Scientist: A protein surface that mixes oily side chains with polar ones poses a problem: how can a binder cover it without stranding polar groups away from water? Our target is 6,7-dimethyl-8-ribityllumazine synthase from Candidatus Falkowbacteria, and the binder is a 66-residue minibinder.

The target sequence is: MKSNKKIKIAIVAANFYPGITGRLISGARTVLRTAGVLEKNITVQLVPGCFELPLACQKMAQRKTCDALIALGCAIRGETDHYTYIAQGMTHGIMDVMLKYDKPIGFGVILVDSRKLALARSGAKINYGAGAAQAALAILHNKE

The starting binder is: SPLAANIKILKKYMRLVKKLIKKVEKKAKKSNDKELKKELKALKKYYDRLKDFLDFLQEEKKKENS

Folding the sequences together gives this model.
Amino acid sequence: MKSNKKIKIAIVAANFYPGITGRLISGARTVLRTAGVLEKNITVQLVPGCFELPLACQKMAQRKTCDALIALGCAIRGETDHYTYIAQGMTHGIMDVMLKYDKPIGFGVILVDSRKLALARSGAKINYGAGAAQAALAILHNKE
Amino acid sequence: SPLAANIKILKKYMRLVKKLIKKVEKKAKKSNDKELKKELKALKKYYDRLKDFLDFLQEEKKKENS
């Protein structure tokens, strides 16, 4: 296993649902710390909502001191205005940034029909933030 | 259409993740490394989440055609 002490990670988190976003950030940070990523090498950038994730990810991905990103957020159908447009625009934008800058972006955005499902995906057993952090590290470790 | 473009780029990303899963799977078999097995499990879960999201986008695209 390669050392993670020098890896620099940007967490970009949409804070429209602060309780859920906080749980996603906590899950991601726990994975990173357990894997040996130093706290000083983890940056957390908050944005108001999922619509703002692509630009913020792009700004972080442009930095030479950013090796990988983790995009976090939550949108709930029926509660989040323009849910479908946000999900579409966010997805395309994040994937474009990842391919343009050749940097992993772990995708940890909850897209669900209820708060109950959002809470279930940001809990102790299942945490999309933790999963996104694990994916970002795995992609970094296995790059050719 | 915007949804068609989103579906296309997501499928491209999913193919890259699937290739990575195969690469890690081979490494994990040869090394019997517990950390590689954890990475493999995480990548498979991640791929399944991307697949669920692809299904969502494809359902939204059907609404455009109705």
């Amino acid at each position: 296993m390669k050392s993670n002490k020098k890896i620099k990670i940007a967490i970009v988190a949409a804070n429209f649902y602060p309780g859920i976003t906080g749980r996603l950030i906590s899950g991601a940070r726990t994975v990173l710390r357990t894997a040996g990523v130093l706290e000083k090498n983890i940056t957390v950038q908050l944005v108001p909502g999922c619509f703002e994730l692509p630009l913020a990810c792009q700004k972080m991905a442009q930095r030479k001191t950013c090796d990988a990103l983790i995009a976090l957020g939550c949108a709930i159908r029926g509660e989040t205005d323009h849910y479908t447009y946000i999900a579409q625009g966010m997805t395309h934008g994040i994937m474009d940034v990842m391919l343009k800058y050749d940097k992993p972006i772990g995708f940890g955005v909850i897209l669900v029909d209820s708060r109950k499902l959002a809470l279930a995906r940001s809990g102790a057993k299942i945490n999309y933030g933790a999963g996104a952090a694990q994916a970002a590290l795995a992609i970094l470790h296995n790059k050719e | 259409s915007p949804l068609a473009a989103n579906i296309k780029i997501l499928k491209k990303y999913m193919r890259l993740v699937k290739k990575l899963i195969k690469k890690v799977e081979k490494k994990a078999k040869k090394s019997n490394d517990k950390e590689l097995k954890k990475e493999l499990k995480a990548l498979k879960k991640y791929y399944d989440r991307l697949k669920d999201f692809l299904d969502f986008l494809q359902e939204e695209k059907k609404k455009e055609n109705s």

Colleague: Every structure and binding effect here is a computational judgment from a predicted interface, not a measurement. Each trial is compared with the parent, the best design so far.

Scientist: Trial 1 is K to R at position 23, in the binder's first helix. Is it likely to strengthen binding?

Colleague: The starting binder has no reliable placement on the target, so its contacts are unknown. The substitution is probably neutral. Arginine keeps the positive charge, and the placement stays uncertain.

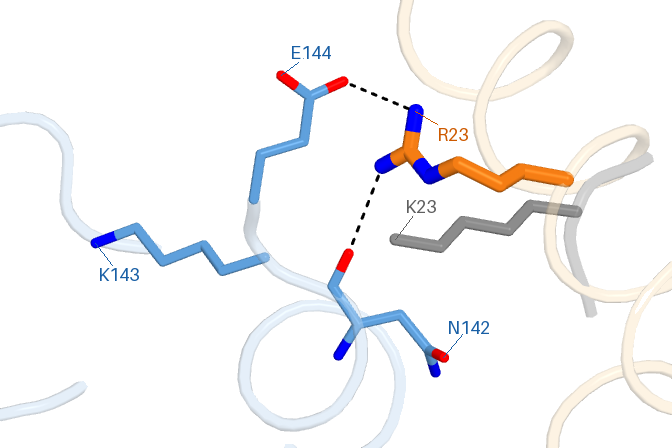
K to R at position 23, with the old side chain gray, the new one orange, and target N142, K143 and E144 blue. The close-ups each come from a single predicted structure, whose polar contacts are dashed; the discussion ignores those that don't recur across predictions.

Scientist: Does trial 2, L to F at position 43 in the second helix, enhance binding?

Colleague: No, predicted binding falls. The ring may be too bulky, but no dependable pose confirms that.

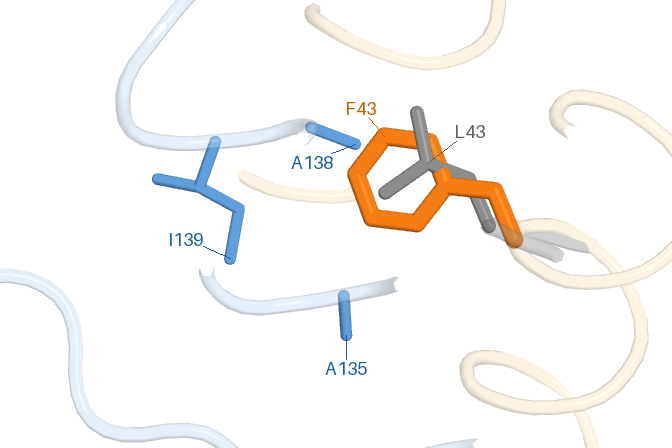
L to F at position 43, with target A135, A138 and I139.

Scientist: Does trial 3, E to V at position 39 in the same helix, reduce affinity?

Colleague: Yes, computed affinity drops. Losing the carboxylate might matter, though the contacts remain unresolved.

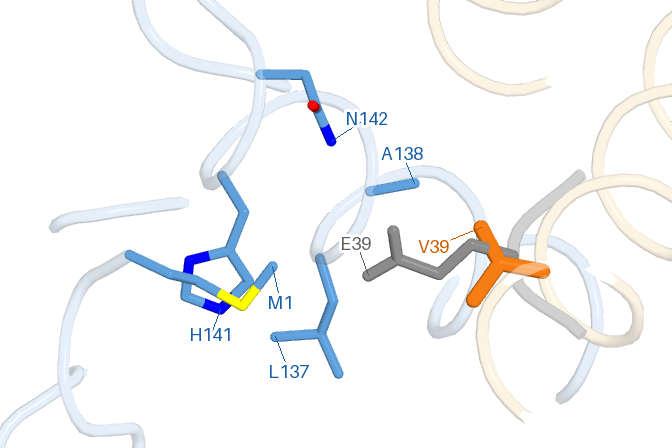
E to V at position 39, with target A138, H141 and N142.

Scientist: Is trial 4, L to I at position 57 in the second helix, worth pursuing?

Colleague: Not for predicted binding, which is about unchanged. Moving the side chain's branch point doesn't settle the pose.

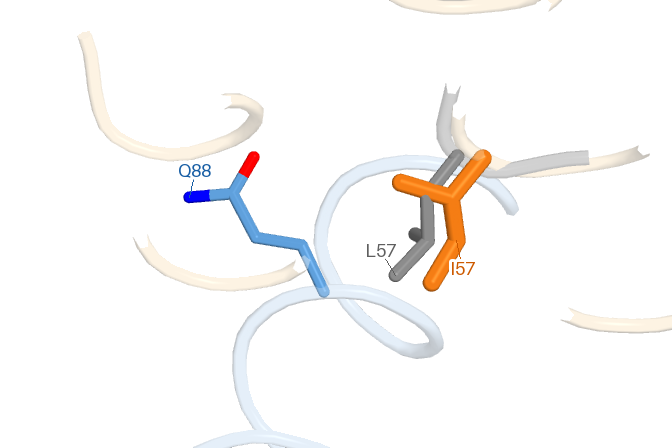
L to I at position 57, with target Q88.

Scientist: Is trial 5, Y to F at position 46 in that helix, likely to strengthen binding?

Colleague: No, it is predicted to be neutral. With the binder still unplaced, this says little about the lost hydroxyl.

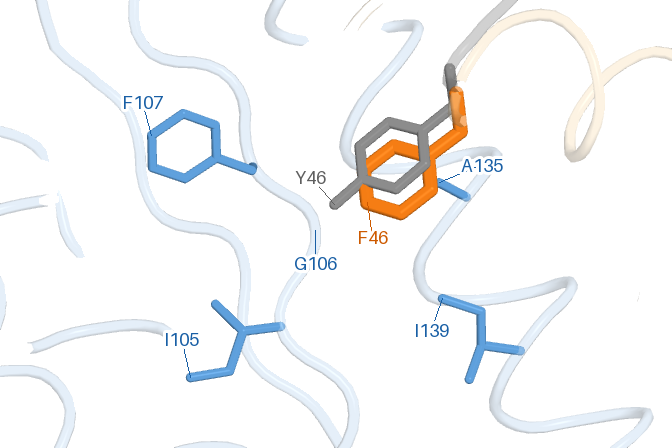
Y to F at position 46, with target I105, F107 and A135.

Scientist: Does trial 6, R to H at position 49, one turn along, enhance binding?

Colleague: No, modelled binding is essentially unaltered. The shorter, mostly uncharged histidine leaves the interface undefined.

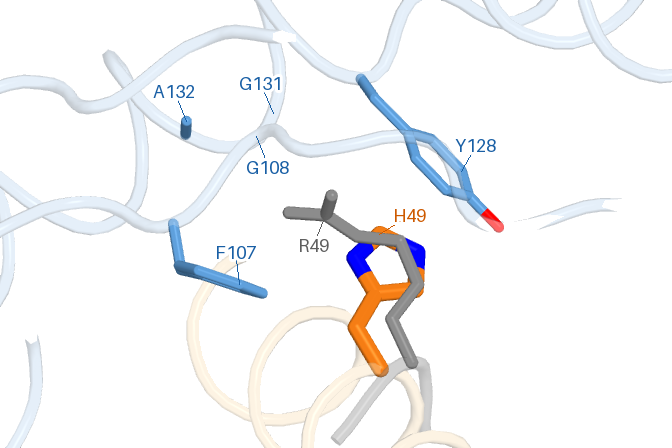
R to H at position 49, with target F107, Y128 and G131.

Scientist: Does trial 7, L to W at position 20 in the first helix, reduce affinity?

Colleague: No, expected affinity stays about level, and the large indole brings no clear pose. The starting design remains the parent.

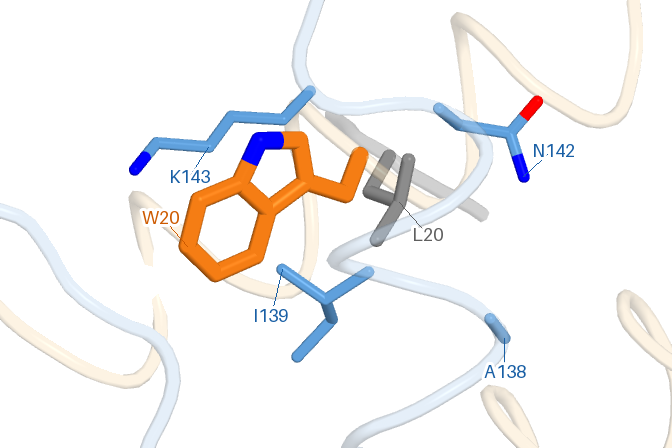
L to W at position 20, with target A138, I139 and N142.

Scientist: Trial 8 is L to F at position 57, where leucine has no assignable contacts. Is it worth pursuing?

Colleague: Yes, it is predicted to bind far better and becomes the parent. The binder now has a defined pose, with F57 against target A87, Q88 and T91. A broad ring probably covers this helical patch better than leucine or isoleucine can.

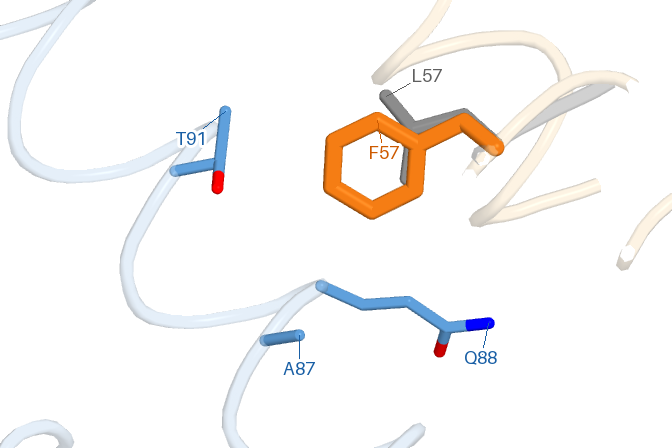
L to F at position 57, with target A87, Q88 and T91.

Scientist: Trial 9 is L to I at position 16, a first-helix residue with no consistent target contact. Is stronger binding likely?

Colleague: No, the prediction is neutral. I16 grazes target L99, while binder K23 loses its hydrogen bond to the backbone of target E144. Position 16 seems peripheral.

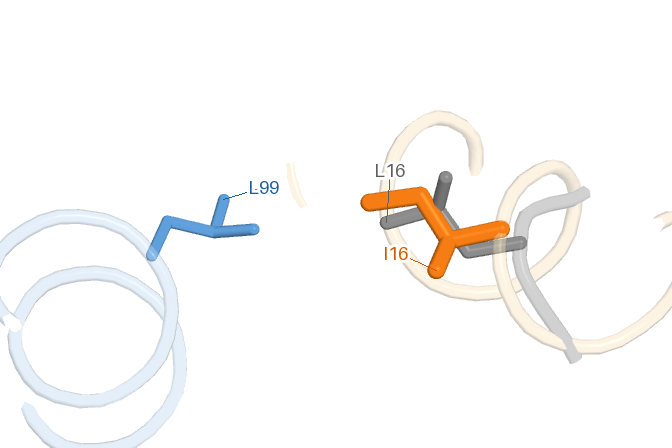
L to I at position 16, with target L99.

Scientist: Trial 10 is E to D at position 39. The glutamate rests on target A138 and hydrogen-bonds to H141 and N142. Does this variant enhance binding?

Colleague: Yes, computed binding improves, making it the parent. D39 keeps those contacts and also packs against H141, although binder K27 loses its hydrogen bond to N142. The shorter side chain probably seats the carboxylate more snugly, and valine lacks that group altogether.

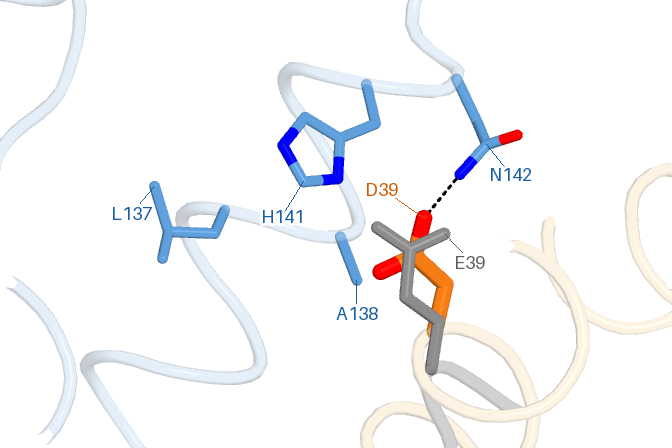
E to D at position 39, with target A138, H141 and N142.

Scientist: Trial 11 is Y to I at position 46. The tyrosine lies against target F107 and A135 and hydrogen-bonds to the F107 backbone. Does affinity fall?

Colleague: Yes, predicted affinity falls sharply. I46 retains only A135, probably being too short to reach the strand carrying F107. The earlier phenylalanine variant lacks a pose, so it can't separate the ring's role from the hydroxyl's.

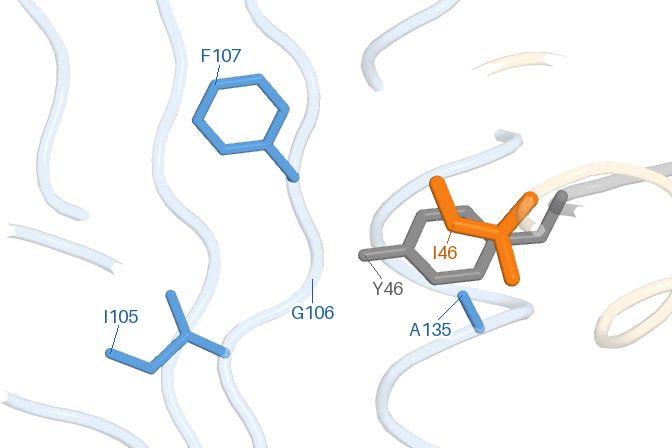
Y to I at position 46, with target F107 and A135.

Scientist: Trial 12 combines I to T at position 9 with Y to N at position 13, both in the first helix. I9 touches target H92, M95 and L99, while Y13 touches M95 and M98. Is it worth pursuing?

Colleague: No, it is modelled to bind worse. T9 loses L99, and N13 trades M98 for L99. Binder N6 gains target H92, but binder Y46 loses its backbone hydrogen bond and F56 leaves target A87. Smaller polar residues probably cover this oily patch poorly, though neither substitution is isolated.

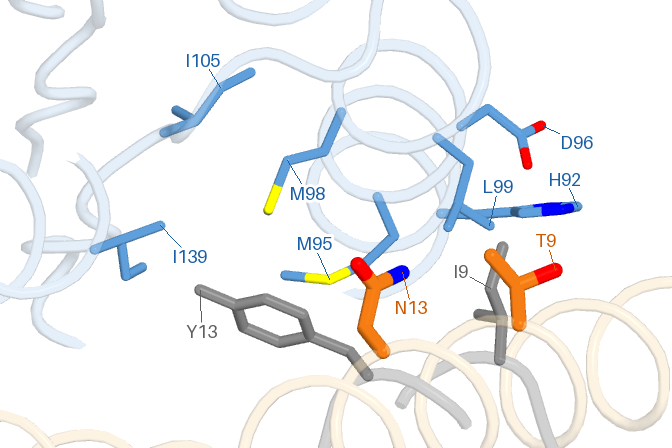
I to T at position 9 and Y to N at position 13, with target H92, M95, M98 and L99.

Scientist: Trial 13 is F to Q at position 57, replacing the ring on target A87, Q88 and T91. Is that likely to strengthen binding?

Colleague: No, it is predicted to weaken it. Q57 only brushes T91, binder F56 leaves A87, and binder N6 loses its hydrogen bond to the Q88 backbone. A flexible amide apparently can't replace the ring's packing.

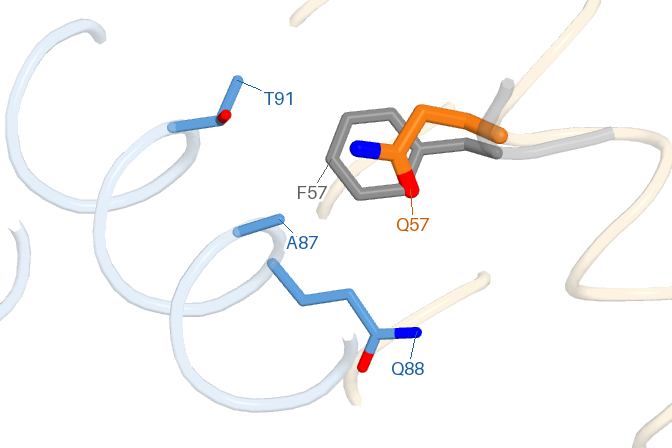
F to Q at position 57, with target A87, Q88 and T91.

Scientist: Trial 14 pairs I to A at position 9 with E to Q at position 60. I9 meets target H92, M95 and L99. E60, in the second helix, forms a salt bridge with target R77 and both touches and hydrogen-bonds to T84. Does the pair enhance binding?

Colleague: No, expected binding declines. A9 merely skims H92 and M95, and Q60 hardly reaches R77 and T84. Binder N6 gains target T91 but loses its Q88 hydrogen bond. Lost packing, lost charge pairing or both could be responsible.

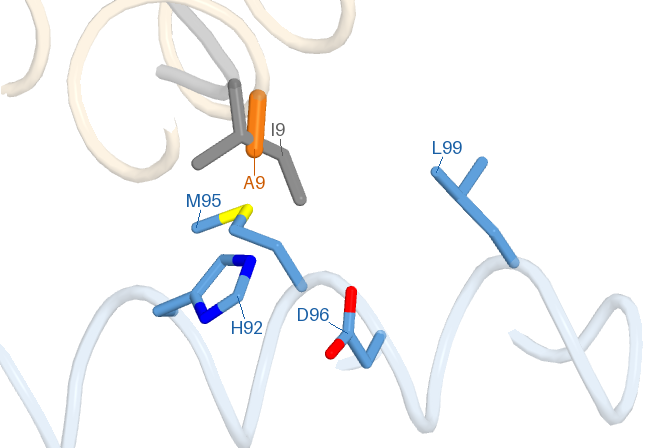
I to A at position 9, with target H92, M95 and L99.

Scientist: Trial 15 is N to Y at position 6, in the first helix. The asparagine sits against target Q88 and hydrogen-bonds to its backbone. Does this reduce affinity?

Colleague: Yes, computed affinity drops greatly. Y6 touches Q88 and T91 without that bond. Binder F57 exchanges T91 for target L111, and F56 loses A87. The bulky tyrosine may crowd F57 out of its place.

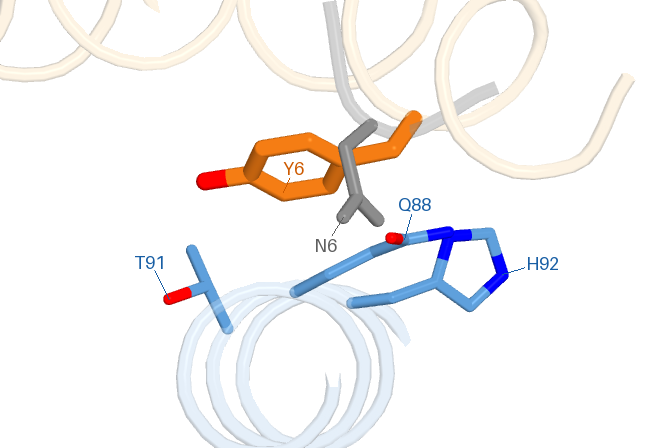
N to Y at position 6, with target Q88, T91 and H92.

Scientist: Trial 16 combines P to M at position 2 with N to V at position 6. P2 grazes target Q88, the residue N6 touches and bonds to. Is it worth pursuing?

Colleague: Yes, it is predicted to bind better and becomes the parent. M2 still only grazes Q88, while V6 nestles against Q88, T91 and H92. Binder D39 stops packing against target H141. Compact nonpolar packing may outweigh the lost hydrogen bond, but neither substitution can take sole credit.

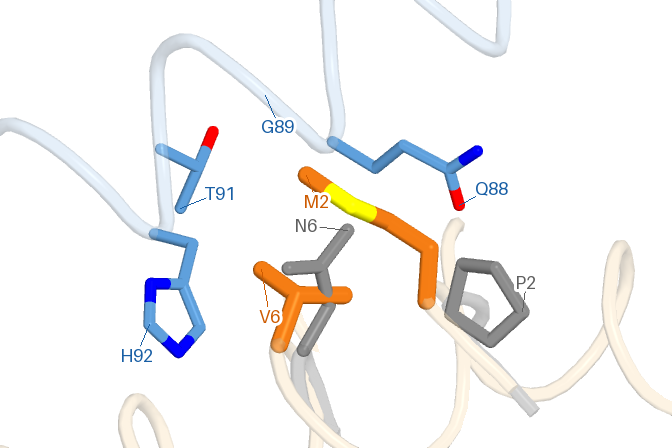
P to M at position 2 and N to V at position 6, with target Q88, T91 and H92.

Scientist: Trial 17 pairs L to I at position 43 with F to Y at position 57. L43 touches target A138, and F57 covers A87, Q88 and T91. Is stronger binding likely?

Colleague: No, weaker binding is predicted. Both keep their partners, and Y57 adds hydrogen bonds to T91 and the A87 backbone. Binder Y46 gains target I139 and a bond to the I105 backbone. However, binder K23 loses its bond to the target N142 backbone, D39 its bond to H141, and F56 its contact with A87. The losses may outweigh the gains, but the contacts don't reveal which substitution is responsible.

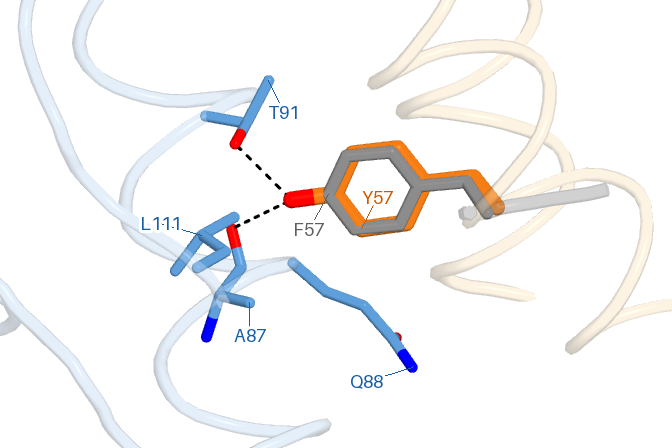
F to Y at position 57, with target A87, Q88 and T91.

Scientist: Which design is best overall?

Colleague: The one from trial 16, carrying L to F at position 57, E to D at 39, P to M at 2 and N to V at 6. Its interface is confidently modelled, and it is predicted to bind far better than the start.

Its sequence is: SMLAAVIKILKKYMRLVKKLIKKVEKKAKKSNDKELKKDLKALKKYYDRLKDFLDFFQEEKKKENS

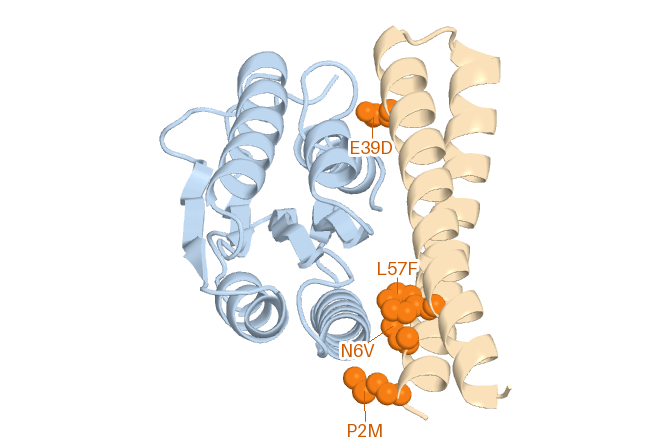
The final complex, with the target pale blue, the binder pale orange, and side chains that differ from the start as orange spheres.

Scientist: So what does this target want from a binder?

Colleague: The predictions favor nonpolar and aromatic packing flanked by polar contacts. The clearest preferences are phenylalanine at binder position 57 against target A87, Q88 and T91, tyrosine at 46 reaching target F107, and aspartate at 39 beside target H141 and N142.

With less certainty, because the substitutions come in pairs, they favor isoleucine at 9 and tyrosine at 13 around target M95, glutamate at 60 facing target R77, and compact valine at 6 together with methionine at 2.

They disfavor a bulky ring at 6, removing the rings at 46 or 57, and making 9 and 13 small and polar. New hydrogen bonds don't guarantee better predicted binding when contacts elsewhere are lost.